# Reading an Interface One Side Chain at a Time: A Minibinder on a FixH Family Protein

## The starting design and how it sat

The target was a FixH family protein from a Vulcanimicrobiota bacterium; the chain used may be one domain of it.

Target sequence: MRHLFVLAAAALLITACNSSKQTTTSGSSSDLSVSTEFSPDPPRQGDETLTITVKDPSGSAVKGASVKIATTMPDMSMTGPRATAQDNGDGTYTAHLRLRYATMWQFDISATGNGKTGVAQVKQDVK

The binder was a minibinder of 82 residues, built largely from helices.

Starting design: SDDDDYDLPEEDVNDFIRRHKRTVKREFERIANSPEGRRRLRRIARDKMTRLQRALLKRVLKRLFPPSETEWIVDYIRKLDQ

The predicted pose of the binder on its target:
Amino acid sequence: MRHLFVLAAAALLITACNSSKQTTTSGSSSDLSVSTEFSPDPPRQGDETLTITVKDPSGSAVKGASVKIATTMPDMSMTGPRATAQDNGDGTYTAHLRLRYATMWQFDISATGNGKTGVAQVKQDVK
Amino acid sequence: SDDDDYDLPEEDVNDFIRRHKRTVKREFERIANSPEGRRRLRRIARDKMTRLQRALLKRVLKRLFPPSETEWIVDYIRKLDQ
């Protein structure tokens, strides 16, 4: 009998999110390199700044990309804020997010530029 | 007193309920109909949930069910987190 390490609401919180089999899809199909720095690092509950660096396969900075961030809180089965990161003009991009809850956060980052796409997925245990 | 202590904006609770209401109603009714299910939920709330998760559970159950159907878990959680 399944149960219930999943509970009425906790089960529901977890079941809705946890069955997602997010394969290594992002990593294997990414034509752009997307890396992320957090400030403060480690992230804490409150205002957070993400700096995203986008590079092509040769390691050259990619400017003018569309860089988008989506957030979720898997342990709460909640979605969080979304942002489009601001192009800094040097291959880096800045986004500001409010991390309202001290819980596990998942950041899904996508960059599209020069006809190519890159993705990254980052988890942070926010205190 | 303590069920109002955690900062869970009503808009986030409303969004959660909109997405999960049918599933929450179904599963809670099943759990609450069994003494074994009730004991298990209390144990998991104590041992496996964070304070934030317990706060969300209290808010959701209070919105979806009358107090008489939820006090056995809501009151238990309140004591855990006081």
């Amino acid at each position: 009998m399944r149960h219930l390490f999943v509970l009425a609401a906790a089960a529901l919180l977890i079941t809705a999110c946890n069955s997602s089999k997010q394969t290594t899809t992002s990593g294997s199909s990414s034509d752009l390199s997307v890396s992320t720095e957090f400030s403060p690092d480690p992230p804490r509950q409150g205002d957070e700044t993400l700096t995203i660096t986008v590079k092509d396969p040769s390691g050259s900075a990619v400017k003018g990309a569309s860089v988008k961030i989506a957030t979720t809180m898997p342990d709460m089965s909640m979605t969080g804020p979304r942002a489009t990161a601001q192009d800094n003009g040097d291959g880096t991009y800045t986004a500001h997010l409010r991390l309202r809850y001290a819980t596990m956060w998942q950041f899904d980052i996508s960059a599209t530029g020069n006809g190519k796409t890159g993705v990254a997925q980052v988890k942070q245990d926010v205190k | 007193s303590d069920d109002d202590d955690y900062d869970l904006p009503e808009e986030d609770v409303n969004d959660f309920i909109r997405r999960h209401k049918r599933t929450v109603k179904r599963e809670f009714e099943r759990i609450a109909n069994s003494p074994e299910g009730r004991r298990r939920l209390r144990r998991i709330a104590r041992d496996k949930m964070t304070r934030l998760q317990r706060a969300l559970l209290k808010r959701v159950l209070k919105r979806l069910f009358p107090p008489s159907e939820t006090e056995w878990i809501v009151d238990y959680i309140r004591k855990l987190d006081q």

Every structure and every binding outcome discussed here was computed by a structure prediction model; none was measured.

In the starting model, the binder sat against two neighboring parts of the target. One was a strand and helix region running from Asp75 to Thr79, rich in methionine. The other was a loop from Arg100 to Thr103. The binder's Leu8 and Pro9, in a loop, lay against the target's Tyr101 and Arg100. Glu11 and Asp12, on helix 2, formed salt bridges with Arg100, and Asp12 also hydrogen-bonded to Tyr101. Further along helix 2, the side chain of His20 hydrogen-bonded to the backbone of Ser77. On helix 4, Leu52, Gln53 and Leu56 covered Met76.

Each design below carried one edit to the incumbent, meaning the best design so far.

## Helix 4 over Met76, helix 2 beside Arg100

It was through L56A that the binder was first modified, and its predicted affinity for the target fell sharply. Leu56, on helix 4, had rested against the target's Met76. With alanine there, the model settled on no trustworthy placement, so no new contacts could be read. Alanine's smaller side chain probably left Met76 poorly covered. The starting design remained the incumbent.

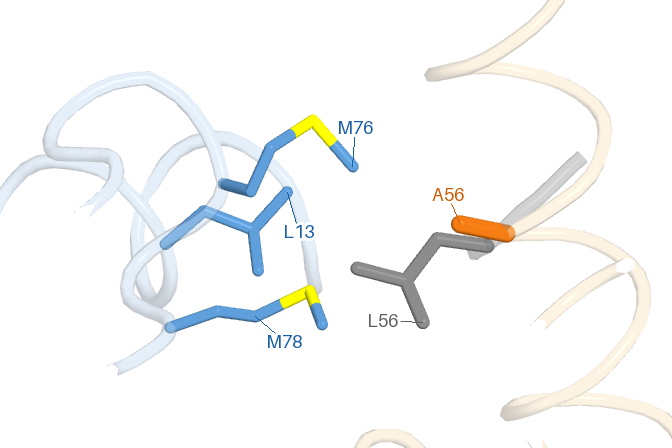
Close-up of L56A laid onto the earlier pose, with the old side chain gray, the new one orange, and the target's Leu13, Met76 and Met78 blue. Each close-up shows one of several predicted models, with close polar atoms joined by dashes; the text follows the consensus of the predictions, so the two can differ.

Our calculations indicated that E11L strongly disfavored complex formation with the target. Glu11, on helix 2, had formed a salt bridge with the target's Arg100. Leucine carries no charge, so it could not replace that bond, which is a likely reason for the drop. The variant's own placement was too uncertain to interpret, and the incumbent was unchanged.

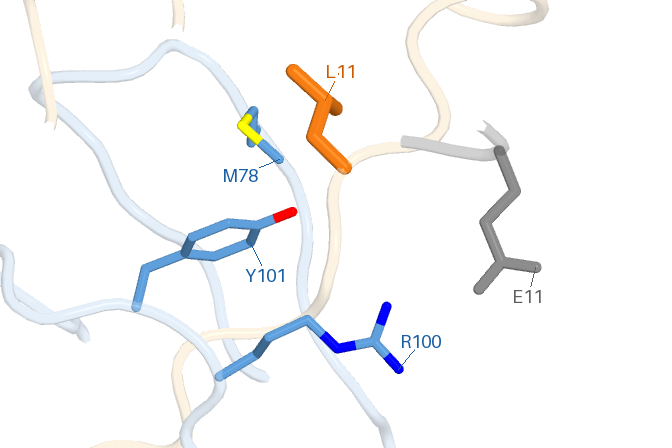
Close-up of E11L laid onto the earlier pose, with the target's Met78, Arg100 and Tyr101.

## The loop before helix 2, and helix 3 behind it

Judged against the incumbent, the L8I variant's predicted hold on the target was firmer. Leu8, in the loop, had lain against the target's Tyr101; Ile8 made only light contact with it. The placement moved, and Leu56 gained contact with Met78, while Asp12 lost its salt bridge with Arg100 and its packing against Tyr101. That mixed exchange does not explain the gain. L8I was carried forward as the new incumbent.

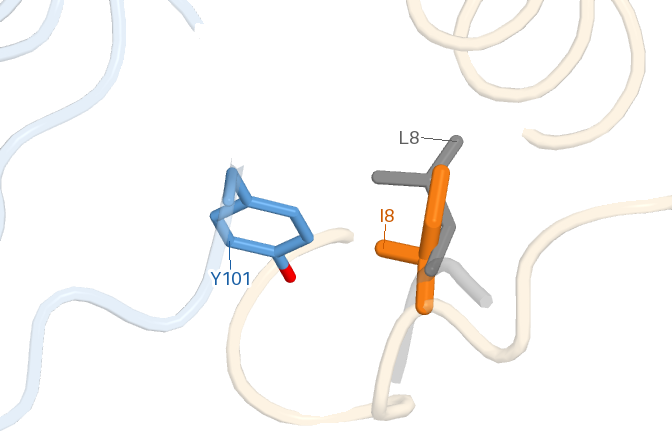
Close-up of L8I, with the target's Tyr101.

With K48Q adopted, the target was predicted to be held about as tightly as before. Lys48, on helix 3, had no steady contact with the target, and neither did Gln48. The placement moved and Asp12 packed against Tyr101 again, with no clear benefit. Losing a positive charge so far from any partner probably mattered little. The edit was not kept.

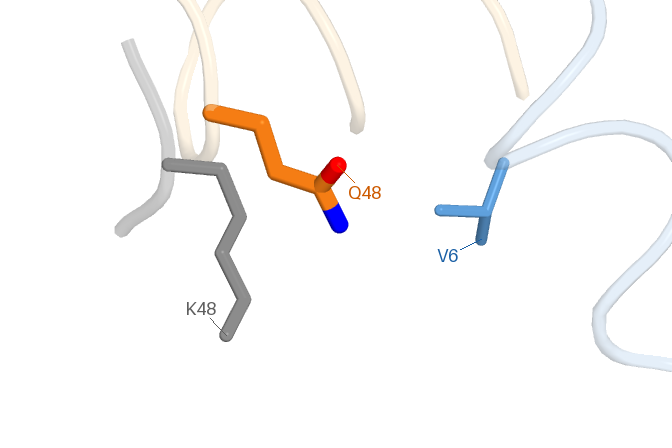
Close-up of K48Q, with the target's Val6.

It was through I8V that the binder was modified next, and its predicted affinity for the target fell sharply. Val8 touched the target's Tyr101 as lightly as Ile8 had. Elsewhere Asp12 regained both its salt bridge with Arg100 and its packing on Tyr101, and the binder's Glu27 came up against the target's Ala8. Valine is slightly smaller than isoleucine, but the contacts do not show why that should cost so much. Ile8 stayed.

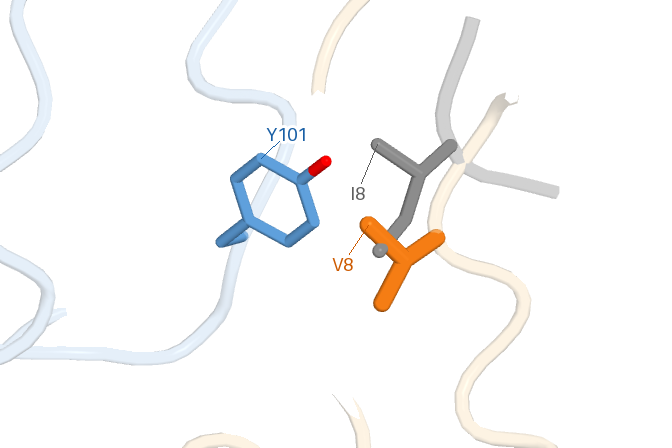
Close-up of I8V, with the target's Tyr101.

Our calculations indicated that P9E favored complex formation with the target. Pro9, in the loop, had packed against the target's Arg100. Glu9 did the same, and its backbone added a hydrogen bond to Tyr101. The placement moved: Ile8 now packed on Tyr101, and Glu11 and Asp12 both formed salt bridges with Arg100. A negative charge near a positively charged arginine is a plausible source of the gain. P9E joined L8I in the incumbent.

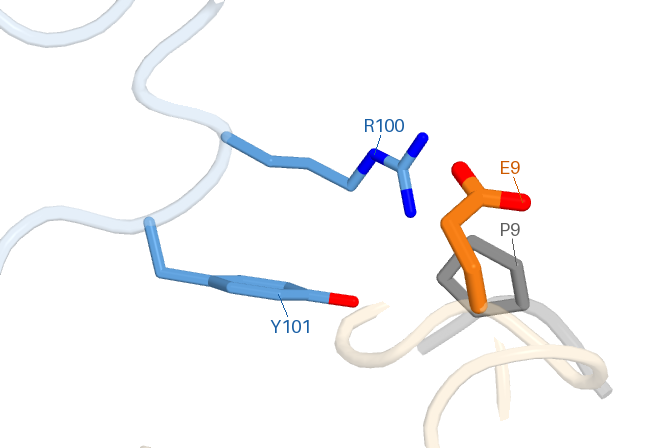
Close-up of P9E, the old binder laid onto the new pose, with the target's Arg100 and Tyr101.

## The middle of helix 2, and the far side of helix 3

Judged against the incumbent, the F16T variant's predicted hold on the target was much looser. Phe16, on helix 2, had packed against the target's Ser77. Threonine is smaller and has no aromatic ring, so it probably filled that space poorly. The model offered no dependable placement from which to check this, and Phe16 stayed.

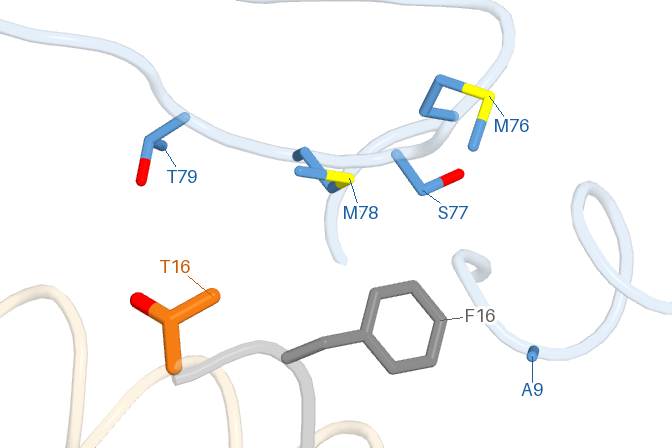
Close-up of F16T laid onto the earlier pose, with the target's Ala9, Met76, Ser77, Met78 and Thr79.

With F16Y adopted, the target was predicted to be held about equally tightly. Tyr16 kept the packing against Ser77, and after a shift in placement the binder's Leu52 also reached Thr103. Tyrosine retains the aromatic ring, which may be why the change was tolerated. With no clear gain, the incumbent kept its phenylalanine.

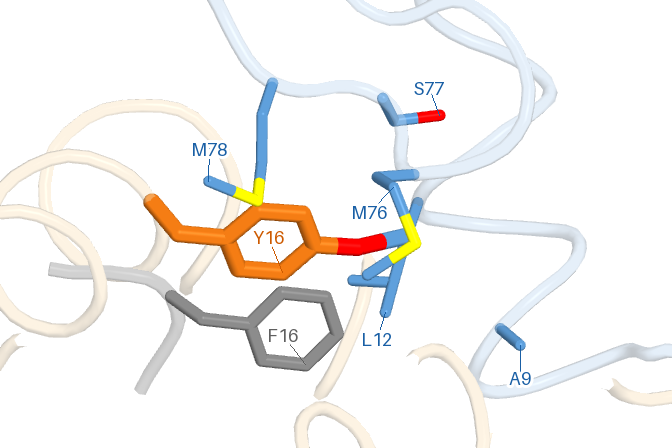
Close-up of F16Y, with the target's Ala9, Leu12, Met76, Ser77 and Met78.

It was through R40M that the binder was modified next, and its predicted affinity for the target held roughly steady. Arg40, on helix 3, had no steady partner on the target. Met40 lightly met the target's Phe5, and Leu52 gained contact with Thr103 as the placement moved. So slight a greasy contact probably added little. The incumbent stood.

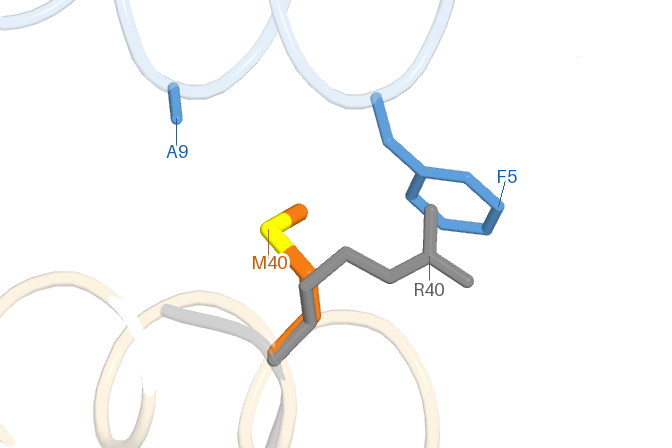
Close-up of R40M, the old binder laid onto the new pose, with the target's Phe5 and Ala9.

Our calculations indicated that E27D was about neutral toward complex formation with the target. Glu27, further along helix 2, had no steady contact with the target, and Asp27 had none either, although the placement moved. The edit kept the negative charge and only shortened the side chain, so a small effect is unsurprising. It was not carried forward.

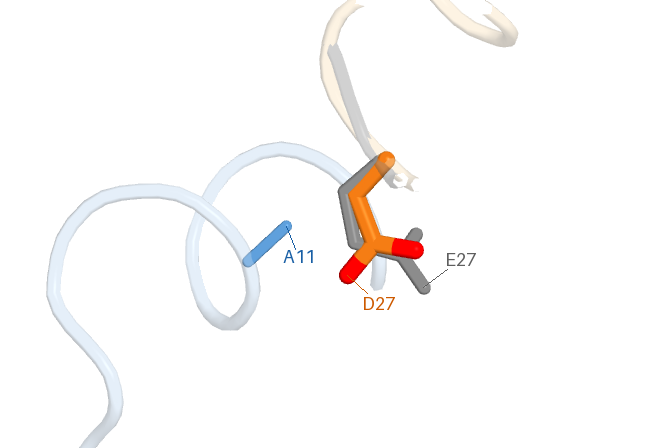
Close-up of E27D, the old binder laid onto the new pose, with the target's Ala11.

## The acidic start of helix 2

Judged against the incumbent, the D12Y variant's predicted hold on the target was much looser. Asp12 had packed on Met78 and Tyr101, hydrogen-bonded to Tyr101 and formed a salt bridge with Arg100. Tyr12 packed broadly, against Met73, Met78, Arg100 and Tyr101. Glu9 gained a salt bridge with Arg100, but Glu11 lost its own. The larger contact area apparently did not make up for the missing negative charge. Asp12 stayed.

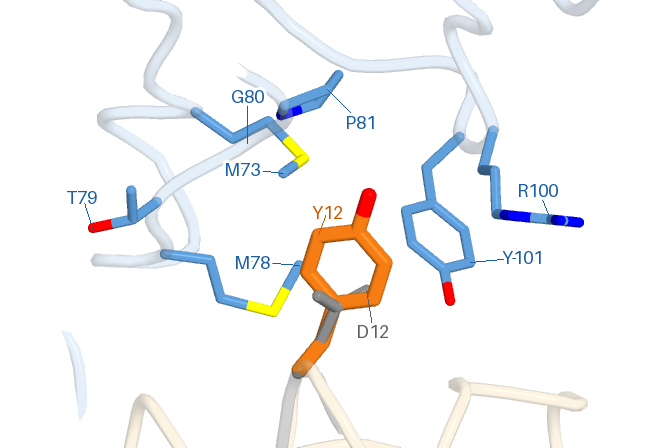
Close-up of D12Y, the old binder laid onto the new pose, with the target's Met73, Met78, Thr79, Gly80, Pro81, Arg100 and Tyr101.

With E11Y adopted, the target was predicted to be held far more weakly. Glu11 had again been in a salt bridge with Arg100. Tyrosine is large and can hydrogen-bond, but it is normally uncharged, so that bond could not be remade, probably at real cost. No reliable placement emerged to show what Tyr11 did instead. The incumbent was unchanged.

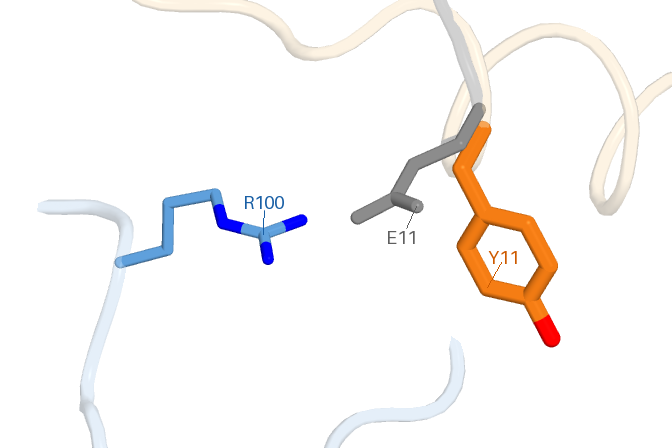
Close-up of E11Y laid onto the earlier pose, with the target's Arg100.

## Along helix 2, and out to helices 4 and 5

It was through T23I that the binder was modified next, and its predicted affinity for the target held roughly steady. Thr23, on helix 2, had no steady contact with the target. Ile23 brushed the target's Ala11 and Thr15, and the binder's Ile31 came to rest on Ala8 as the placement moved. Such small partners probably offer a greasy side chain little to grip. Thr23 stayed.

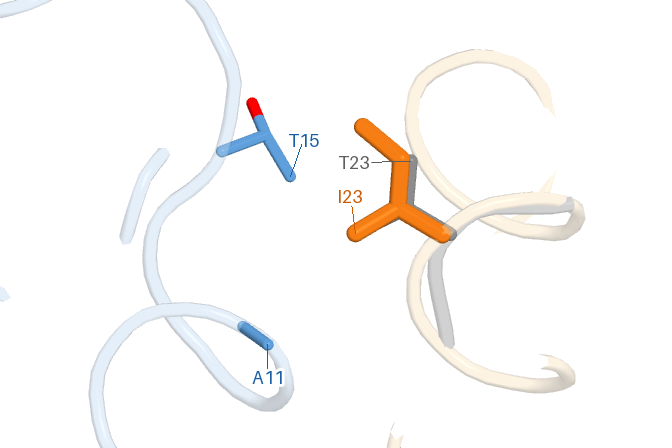
Close-up of T23I, the old binder laid onto the new pose, with the target's Ala11 and Thr15.

Our calculations indicated that I31L was about neutral toward complex formation with the target. Ile31, toward the far end of helix 2, had no steady contact; Leu31 packed on the target's Ala8. In the shifted placement, however, Leu56 lost its contact with Met78. One greasy contact may simply have been traded for another. The edit was not kept.

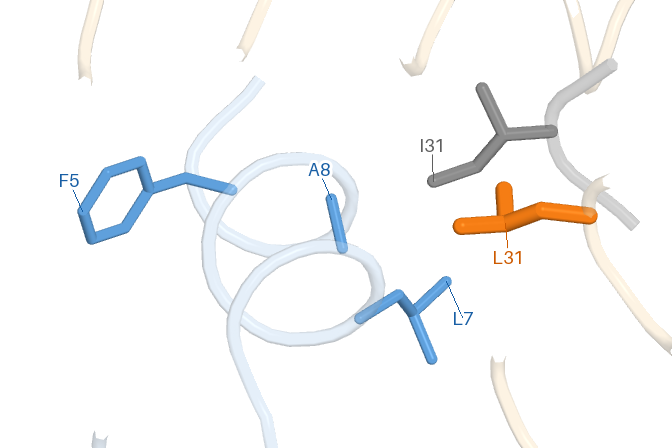
Close-up of I31L, with the target's Phe5, Leu7 and Ala8.

Judged against the incumbent, the L52Y variant's predicted hold on the target was much looser. Leu52, on helix 4, had packed against Met76 and Tyr101. Tyrosine is bulkier and more polar, and probably fitted badly in a space that leucine had filled. The model reached no confident arrangement, so the new contacts remain unknown. Leu52 stayed.

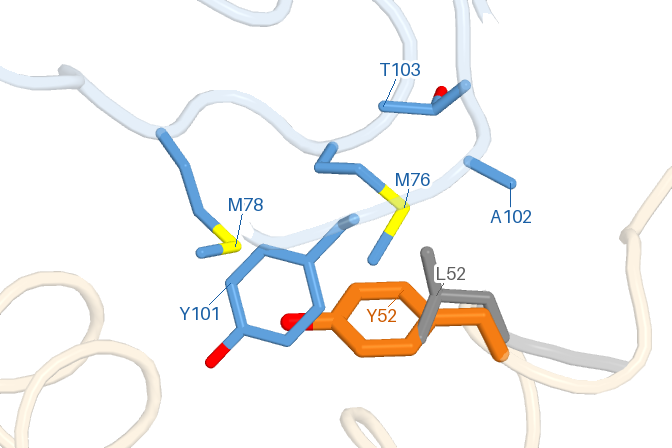
Close-up of L52Y laid onto the earlier pose, with the target's Met76, Met78, Tyr101, Ala102 and Thr103.

With F16A adopted, the target was predicted to be held far more weakly. Phe16 had packed on Ser77, whereas Ala16 kept no steady contact. The placement moved, and two other bonds disappeared: Glu11's salt bridge with Arg100 and the hydrogen bond from His20's side chain to the backbone of Ser77. Removing the large ring probably loosened its surroundings too. Phe16 stayed.

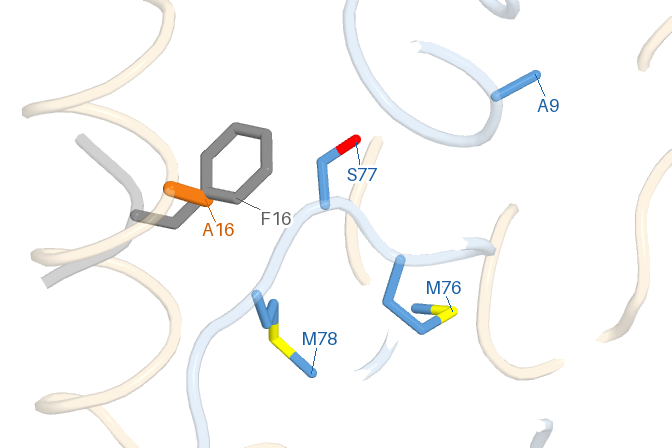
Close-up of F16A, with the target's Ala9, Met76, Ser77 and Met78.

It was through D12L that the binder was modified next, and its predicted affinity for the target fell sharply. Leucine could offer Met78 a greasy surface, but neither the salt bridge with Arg100 nor the side-chain hydrogen bond to Tyr101 that Asp12 had made. That loss is the likeliest reason, though the variant's placement was too unsure to confirm it. Asp12 stayed.

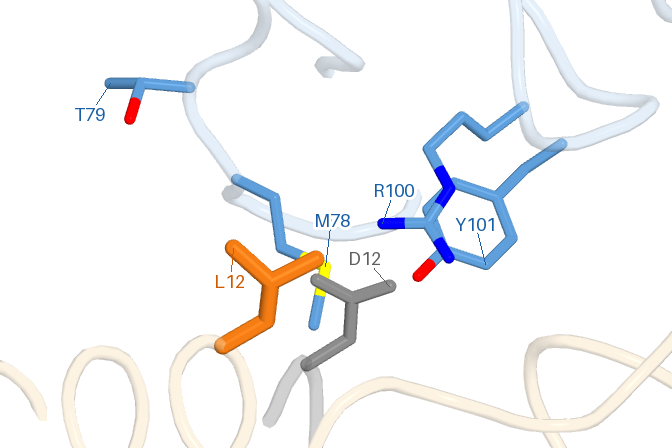
Close-up of D12L, with the target's Met78, Thr79, Arg100 and Tyr101.

Our calculations indicated that T23Y was about neutral toward complex formation with the target. Tyr23 packed on the target's Ala11, and its side chain hydrogen-bonded to that residue's backbone. Phe16 also reached Leu13, Ile31 reached Ala8, and the binder's Leu41 reached Ala9. Why so many added contacts brought no clear gain, the model does not reveal. Thr23 stayed.

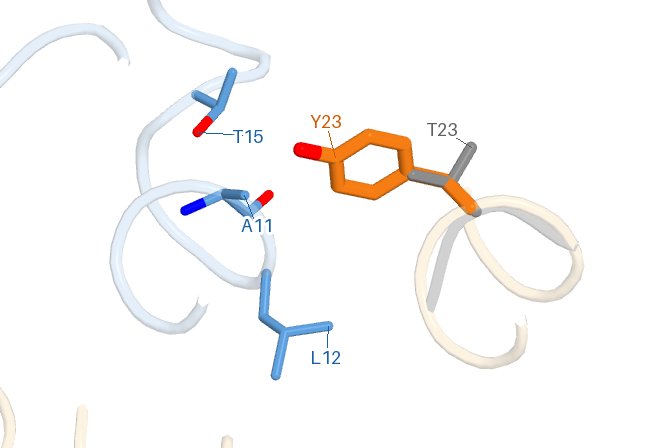
Close-up of T23Y, the old binder laid onto the new pose, with the target's Ala11, Leu12 and Thr15.

Judged against the incumbent, the E71R variant's predicted hold on the target was neither clearly firmer nor looser. Glu71, on helix 5, had no steady contact with the target, and neither did Arg71, though the placement moved. Even a reversal of charge probably matters little with no partner nearby. The incumbent stood.

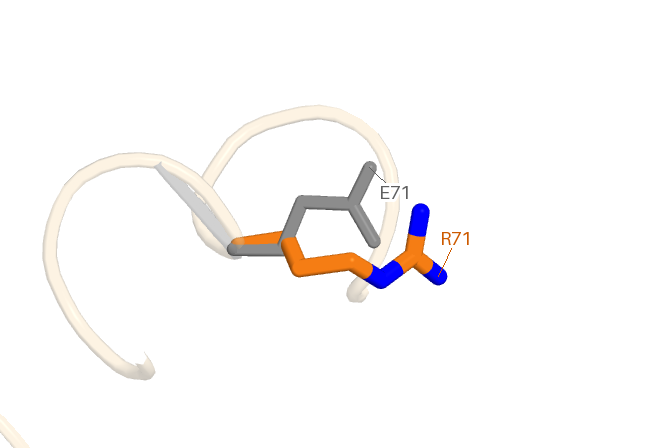
Close-up of E71R, the old binder laid onto the new pose, with no target residue close enough to be drawn.

## The design that stood at the end

The overall best was the starting design with L8I + P9E, and it was predicted to bind far better than the start.

Final design: SDDDDYDIEEEDVNDFIRRHKRTVKREFERIANSPEGRRRLRRIARDKMTRLQRALLKRVLKRLFPPSETEWIVDYIRKLDQ

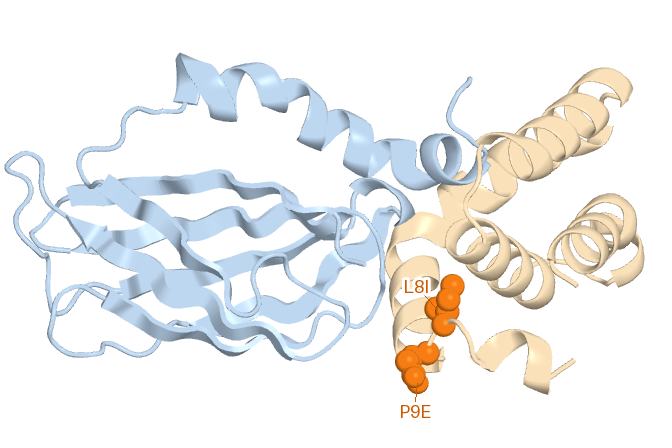
The whole final complex, with the target pale blue, the binder pale orange, and the side chains that differ from the start shown as orange spheres.

## What this target wants from a binder

The predictions favored negative charge around the target's Arg100. Glu11 and Asp12 each formed a salt bridge with it, and every uncharged replacement tried there, leucine or tyrosine, was predicted to be far worse. Glu9 also packed on Arg100, and replacing proline with it was predicted to help, though that position was tested only once.

They favored an aromatic ring at position 16, against Ser77: phenylalanine and tyrosine ranked about equally, while threonine and alanine ranked far lower. Over Met76 they favored leucine at positions 52 and 56, with one caution: only tyrosine was tried at the first and only alanine at the second. At position 8, beside Tyr101, isoleucine outranked both leucine and valine, for reasons the contacts leave open.

The final model also showed His20 and Gln53 hydrogen-bonding through their side chains to the backbones of Ser77 and Asp75, and Asp15 and Arg19 hydrogen-bonding to Thr79. None of these four was varied, so their worth is untested.

The edits tried at positions 23, 27, 31, 40, 48 and 71 changed little, even where they added contacts with the target's early alanines. What the predictions advise against is giving up the acids near Arg100, shrinking the side chains at 16 or 56, or counting contacts as if more were always better: D12Y packed against more of the target and was still predicted to bind far worse.